The target is small ribosomal subunit protein bS6 from Eubacteriales.

Target sequence: MKKYEAMYVFYPETSEEARNKFLDRIKSVIEAQEGKVTNTDDWGLRKLAYQIKFKTEGYYFLMNFEAEEAVILELTRIARITDVLLRHMIVTDEDK

Starting minibinder sequence: MSEEEKKKIAKEMIKEIKEEGRKYIKSKKLRKVFAEQFDDVETLEELLITLQFLYLYFAFVLGGDNKEMVEVLLRYYEIVAEILNQ

Predicted structure:
């Protein structure tokens, strides 16, 4: 088991229900492979402090978890095919 | 500026940003994940979104001393935003 950190950014118009459905799916995949979610940090809607003409908003959610490396491939696949995410990134805590 | 010219600028900026990443990001795995964030970026608008995301990650999530990379990301964000304001 390795320690991972995922940052997920949802479109700001995504409903709480749609966000929770995606996050429940992610948690289920982790737990099905005997992994464990160890921390969640819900940042909510965020704007950049420096803005000119274009503003990019998003709903930011941070998750720490333990999983086997193979789980990361499945999580990445799910994140790529969903229609609720602007961005995602998964890193190992060891690479920080 | 034409859309083709903007895409050419975005491509060149992505090359420059990745070079800064190789310079300031010490972890090989983090460098790879960082570079991969640009694989689906073609337009300046997409680049702006990606820069905002990475800035927030390096500034507020990643531990340790990230000052140089945070400054790089913010600088490129400002440049892209200025071009898009034209």
């Amino acid at each position: 088991m390795k320690k991972y950190e995922a940052m997920y950014v949802f479109y700001p118009e995504t409903s709480e229900e749609a966000r929770n459905k995606f996050l429940d799916r992610i948690k289920s995949v982790i737990e099905a492979q005997e992994g464990k979610v160890t921390n969640t940090d819900d940042w909510g809607l965020r704007k950049l402090a420096y803005q000119i003409k274009f503003k990019t908003e998003g709903y930011y959610f941070l998750m720490n978890f333990e999983a086997e490396e193979a789980v990361i491939l499945e999580l990445t696949r799910i994140a790529r095919i969903t229609d609720v995410l602007l961005r995602h990134m998964i890193v190992t805590d060891e690479d920080k | 500026m034409s859309e083709e010219e903007k895409k050419k600028i975005a491509k060149e900026m992505i090359k420059e940003i990745k070079e800064e990443g190789r310079k300031y990001i010490k972890s090989k795995k983090l460098r790879k994940v960082f570079a991969e964030q640009f694989d689906d970026v073609e337009t300046l608008e997409e680049l702006l979104i990606t820069l905002q995301f990475l800035y927030l990650y390096f500034a507020f999530v990643l531990g340790g001393d990230n000052k140089e990379m945070v400054e790089v990301l913010l600088r490129y964000y400002e440049i892209v935003a200025e071009i898009l304001n034209q």

All structures here are computed, and every binding outcome is a prediction rather than a measurement.

Round 1 puts tyrosine in place of binder Leu54, and predicted affinity is lower than for the starting design. The leucine, in helix 3, rests against target Met89. The variant cannot be placed reliably on the target, so crowding by the larger ring is only a possible explanation. Leucine stays.

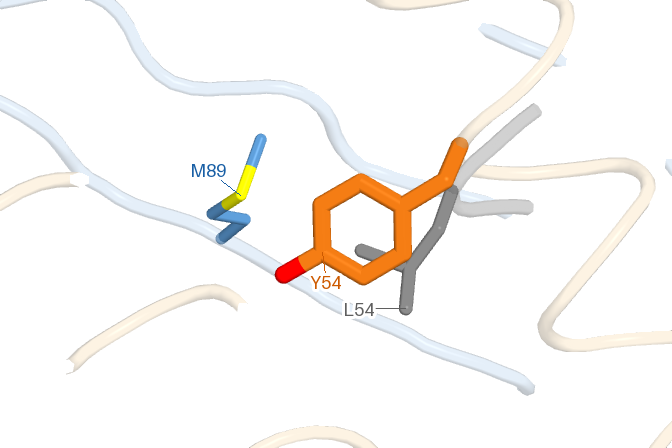
Tyrosine in place of binder Leu54 beside target Met89, with the old side chain gray, the new one orange and the target blue. Dashes in these pictures mark polar contacts in a single prediction; some don't hold up in repeat predictions, and the text doesn't count them.

In round 2, the variant with tryptophan in place of binder Phe60, modelled in complex, seems no different as a binder. Either ring lies against target Trp43 from helix 3, although binder Leu56 loses touch with target Leu48 in the variant. The extra aromatic surface appears to add nothing and is not kept.

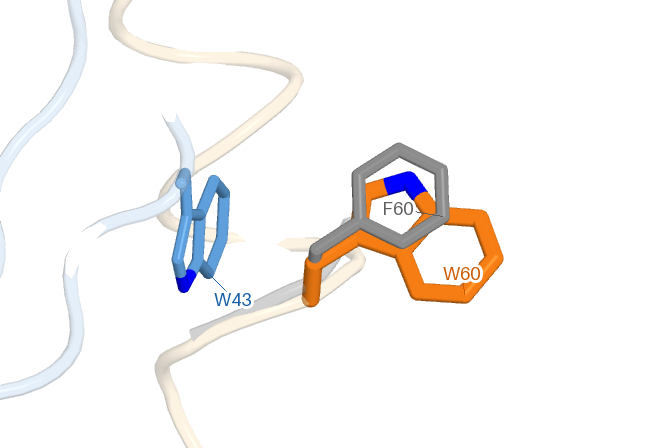
Tryptophan in place of binder Phe60, with target Trp43.

Round 3, glycine in place of binder Leu84, brings no appreciable change in predicted binding. Neither residue makes a lasting target contact from this helix 4 position, which is consistent with the tie. The starting design stands.

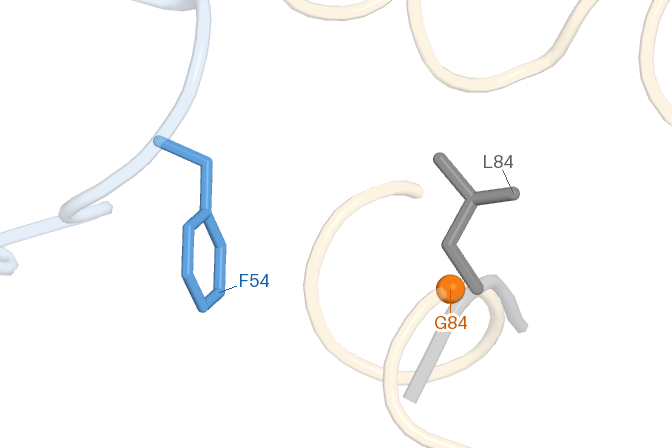
Glycine in place of binder Leu84, with target Phe54.

Round 4 combines tyrosine in place of binder Gln52 with proline in place of Phe60, and the pair greatly weakens the predicted interaction. Gln52 ordinarily touches target Leu48 and Thr56 and hydrogen-bonds to the Thr56 backbone, while Phe60 meets target Trp43. No dependable complex emerges for the variant. Proline may distort helix 3 and tyrosine may forfeit the hydrogen bond, but the effects cannot be separated. Both are discarded.

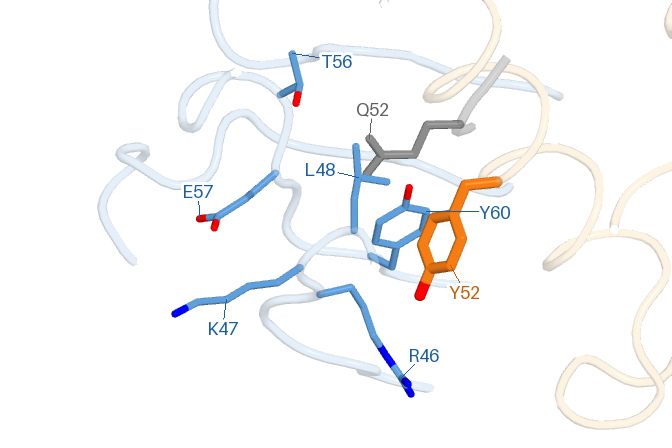
Tyrosine in place of binder Gln52, with target residues including Leu48, Thr56 and Tyr60.

Against the starting design, the round 5 variant with tryptophan in place of binder Phe53 loses on predicted affinity. From helix 3, the phenylalanine sits on the target's strands among Met7, Val9, Arg87, His88 and Met89. Tryptophan may be too bulky for this site, though the variant's position on the target is too uncertain to confirm that. It is dropped.

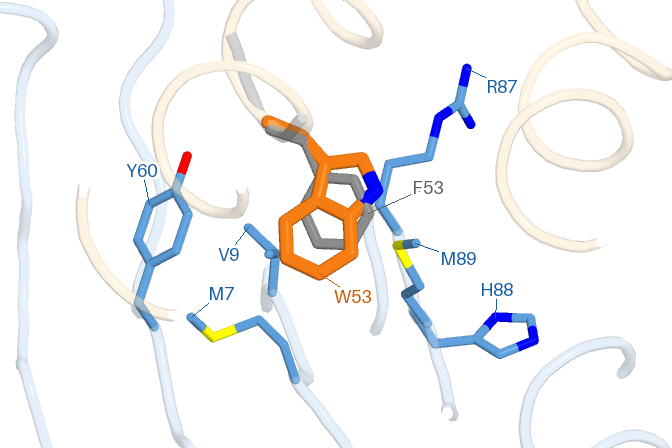
Tryptophan in place of binder Phe53, with target Met7, Val9, Tyr60, Arg87, His88 and Met89.

With tyrosine in place of binder Leu30, the round 6 variant is expected to bind on par with the starting design. The helix 2 leucine only grazes target Val91 and Asp95, whereas tyrosine settles against Val91. Binder Lys29 gains hydrogen bonds to target Thr92 and escapes the like charge of target Lys2, but leaves Asp95, and binder Phe53 leaves target His88. These changes may cancel, and leucine is retained.

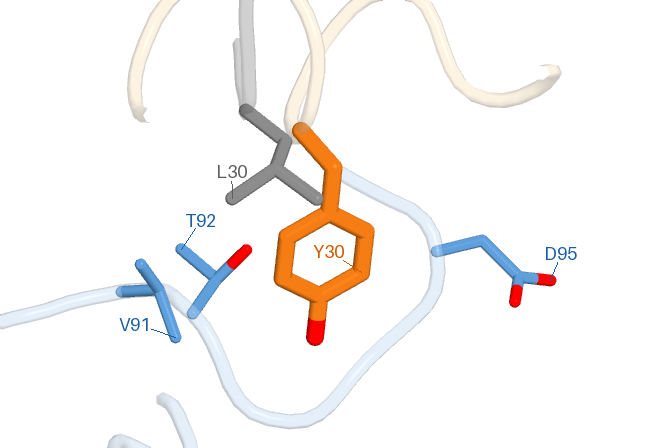
Tyrosine in place of binder Leu30, with target Val91, Thr92 and Asp95.

Round 7 puts valine in place of binder Gln37, and predicted affinity is lower. This helix 2 glutamine hydrogen-bonds to target Arg87 through both backbone and side chain and touches target Met89. The variant has no well-defined binding arrangement. Valine is shorter, nonpolar and less suited to a helix, any of which could contribute. Glutamine stays.

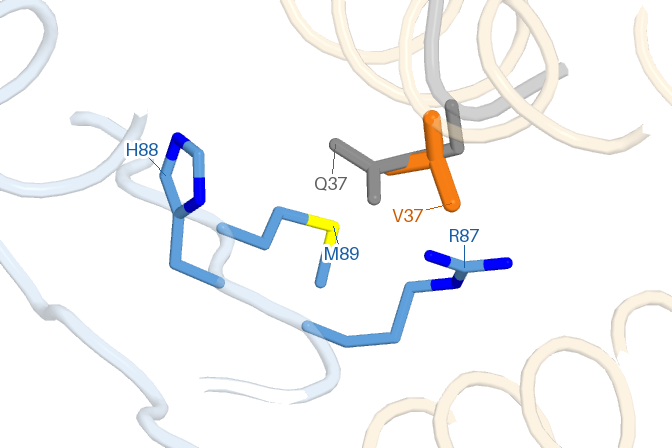
Valine in place of binder Gln37, with target Arg87, His88 and Met89.

In round 8, the modelled variant with valine in place of binder Phe53 appears to be a stronger binder. Valine keeps the contacts with target Val9 and Arg87, gives up Met7, His88 and Met89, and adds Tyr60. Binder Tyr57 now reaches target Val91, while binder Gln37 loses its side-chain hydrogen bond to Arg87 and binder Leu56 parts from target Leu48. Together with the tryptophan result, this suggests that a compact side chain lets helix 3 sit better on the strands. The variant becomes the best design so far.

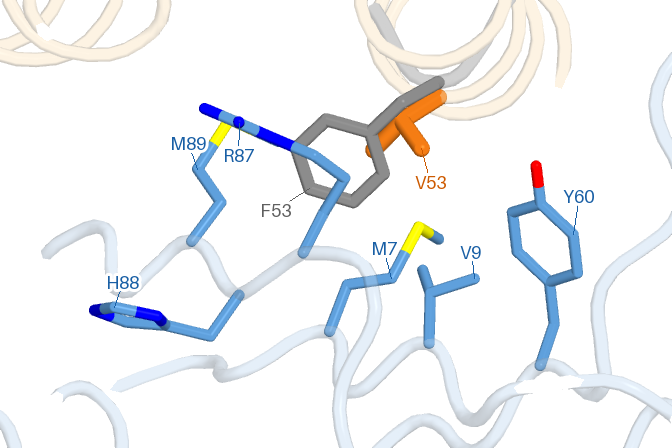
Valine in place of binder Phe53, with target Met7, Val9, Tyr60, Arg87, His88 and Met89.

Round 9, lysine in place of binder Glu78, brings a large increase in predicted binding. The helix 4 glutamate only brushes target Ile52, whereas lysine lies against Tyr50 in the same target loop. Binder Glu45 also gains contact with target Phe54, binder Leu48 meets target Thr56, and binder Gln52 adds a hydrogen bond to that threonine. Lysine's long chain and positive charge suit an aromatic neighbour and may help seat the binder along the loop. It is carried forward with Val53.

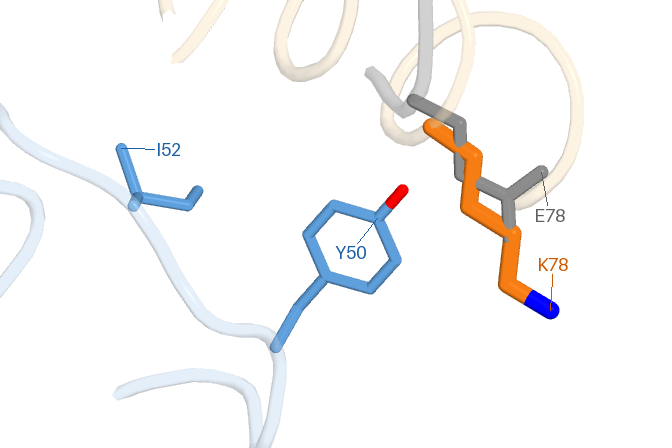
Lysine in place of binder Glu78, with target Tyr50 and Ile52.

In round 10, tryptophan in place of binder Leu84 weakens the predicted interaction. In the best design so far, this leucine touches target Phe54. Tryptophan meets target Lys55 instead, and the binder shifts: its Gln52, Tyr55 and Leu56 move onto Phe54, while its Glu45 and Leu48 lose their recently gained contacts and Gln52 leaves target Leu48. A position that earlier tolerated glycine thus seems less tolerant of bulk. Leucine stays.

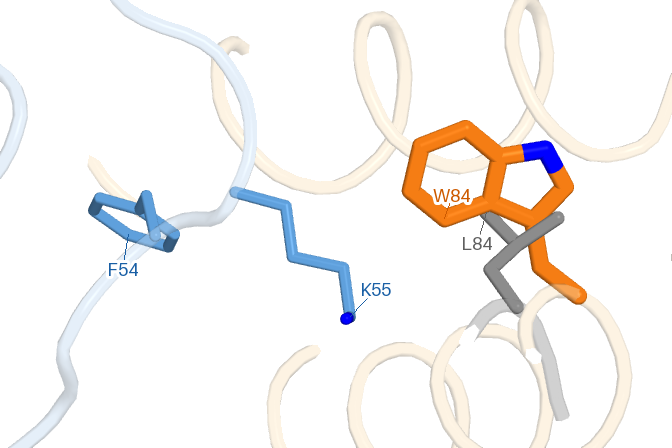
Tryptophan in place of binder Leu84, with target Phe54 and Lys55.

Against the best design so far, the round 11 variant with phenylalanine in place of binder Leu48 loses on predicted affinity. The ring, in helix 3, keeps the contact with target Thr56 and adds Ile52, and binder Leu56 regains target Leu48. However, binder Gln52 loses its hydrogen bond to the Thr56 side chain. The added packing may come at the expense of polar fit, and the substitution is dropped.

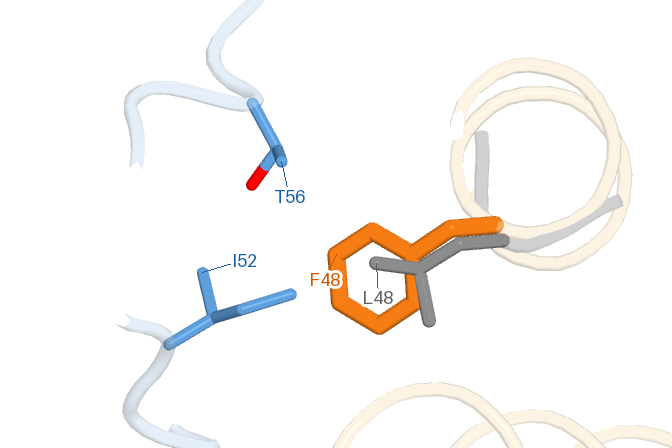
Phenylalanine in place of binder Leu48, with target Ile52 and Thr56.

With tryptophan in place of binder Tyr55, the round 12 variant is expected to bind far more weakly. The helix 3 tyrosine leans on target Leu48, but tryptophan finds no stable partner. Target Thr56 also loses its contact with binder Leu48 and its backbone and side-chain hydrogen bonds with binder Gln52. The larger ring apparently unsettles the fit along this loop, so tyrosine is retained.

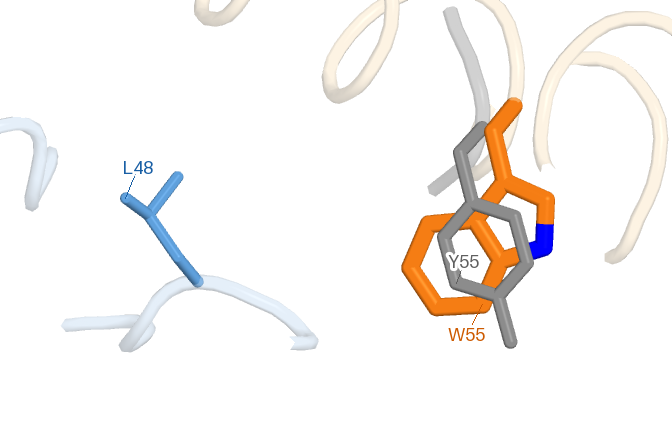
Tryptophan in place of binder Tyr55, with target Leu48.

Round 13 puts alanine in place of binder Leu48 and tyrosine in place of Asn66, and predicted affinity is higher. Where leucine pressed on target Thr56, alanine only skims Thr56 and Ile52. In a binder loop, Tyr66 lightly touches target Lys96, where asparagine had no regular contact. The clearer gains lie in helix 4, where binder Tyr77 hydrogen-bonds to the backbone of target Tyr50 and binder Leu84 meets target Ile52. This round alone cannot credit either substitution, and both are carried forward.

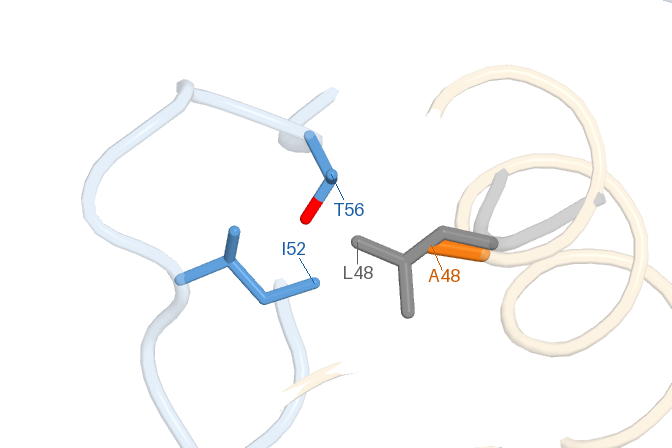
Alanine in place of binder Leu48, with target Ile52 and Thr56.

In round 14, the modelled variant with lysine in place of binder Glu71 seems no different as a binder. Neither side chain engages the target from this part of helix 4. Binder Gln52 gains a hydrogen bond to the backbone of target Leu48, and binder Leu84 a contact with target Phe54, without evident benefit. The charge reversal is not kept.

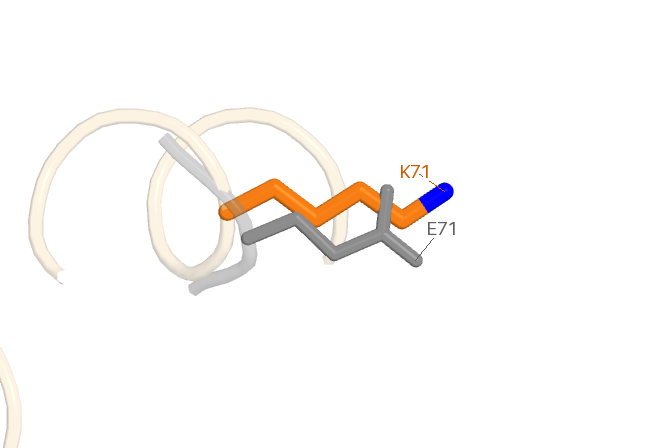
Lysine in place of binder Glu71, with no target residue near enough to be drawn.

Round 15, leucine in place of binder Ala48, brings essentially no change in predicted binding. The restored leucine again rests on target Thr56. Binder Gln52 and Glu82 gain hydrogen bonds to the target's Leu48 backbone and Tyr50, respectively, and binder Leu84 trades target Ile52 for Phe54. Binder Tyr77 loses its Ile52 contact and its bond to the Tyr50 backbone. Since undoing the alanine costs little, Tyr66 probably accounts for the gain in round 13, though its faint contact does not explain why. Alanine remains.

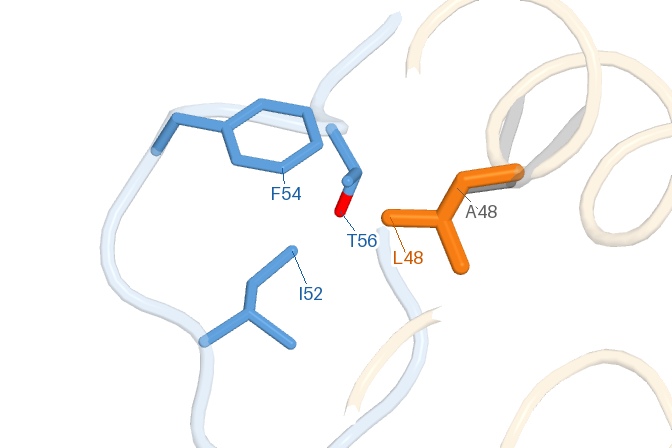
Leucine in place of binder Ala48, with target Ile52, Phe54 and Thr56.

Round 16 combines lysine in place of binder Tyr57 with isoleucine in place of Lys78, which greatly weakens the predicted interaction. Tyr57, in helix 3, hydrogen-bonds to target Glu5 and covers target Met7, Met89 and Val91, while Lys78 contacts target Tyr50. The variant yields no trustworthy complex. A charge on that largely nonpolar patch, loss of the Tyr50 contact, or both could be responsible. Neither substitution is kept.

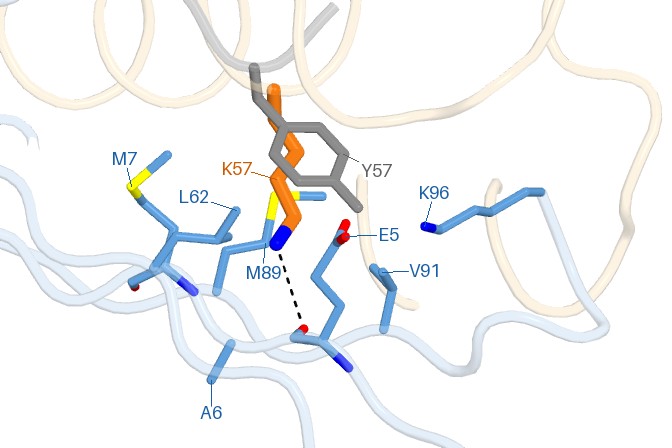
Lysine in place of binder Tyr57, with target residues including Glu5, Met7, Met89 and Val91.

Against the best design so far, the round 17 variant with methionine in place of binder Ile49 and lysine in place of Val53 loses heavily on predicted affinity. In helix 3, methionine keeps isoleucine's contact with target Thr56 but not those with Leu86 and Arg87. Lysine retains valine's partners, adds target Met89, and forms hydrogen bonds with target Tyr60 and the His88 backbone. Other contacts appear too, but binder Leu30 leaves target Val91, and hydrogen bonds from binder Gln37 to target Arg87 and binder Gln52 to target Thr56 are lost. A long, positive side chain beside Arg87 may be costly, although its effect is not isolated. Both are discarded.

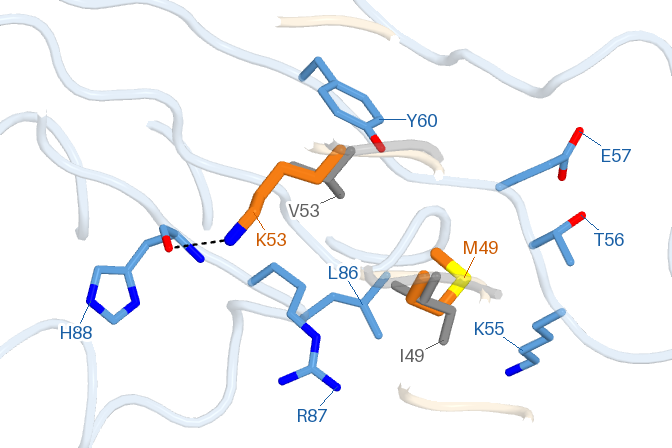
Lysine in place of binder Val53 and methionine in place of Ile49, with target residues including Thr56, Tyr60, Leu86, Arg87 and His88.

The best design overall is that of round 13, which carries Ala48, Val53, Tyr66 and Lys78. Its interface is modelled with confidence, and it is predicted to bind far better than the starting design.

Final sequence: MSEEEKKKIAKEMIKEIKEEGRKYIKSKKLRKVFAEQFDDVETLEELAITLQVLYLYFAFVLGGDYKEMVEVLLRYYKIVAEILNQ

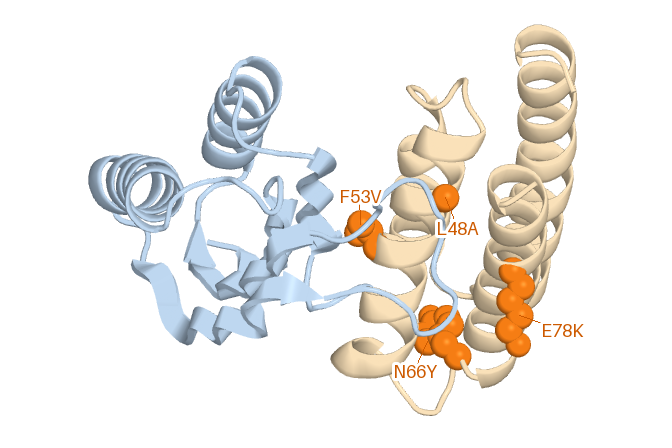
The whole final complex, with the target pale blue, the binder pale orange and the side chains that differ from the start as orange spheres.

The predictions favor a binder that covers the target's strands and also holds its loop from Lys47 to Glu57. On the strands, they favor a compact nonpolar side chain at binder position 53, facing target Val9, Tyr60 and Arg87. Around it, binder Leu54 meets target Met89 and binder Gln37 hydrogen-bonds to Arg87. Binder Ile49 supplies nonpolar contact and Tyr57 pairs a ring with a hydrogen bond to target Glu5, though neither is varied alone. Binder Asp40 forms a salt bridge with Arg87 that goes untested, and either phenylalanine or tryptophan at position 60 serves against target Trp43.

Along the loop, the predictions favor lysine at binder position 78 against target Tyr50, tyrosine at 55 against target Leu48, and a glutamine at 52 that keeps its hydrogen bonds to target Thr56. Binder position 48 accepts alanine or leucine, and elsewhere tyrosine at 66 probably helps. The predictions disfavor larger aromatic side chains at binder positions 48, 53, 54, 55 and 84, and valine at 37. On the weaker evidence of paired substitutions, they also argue against proline in helix 3 and lysine at 53 or 57.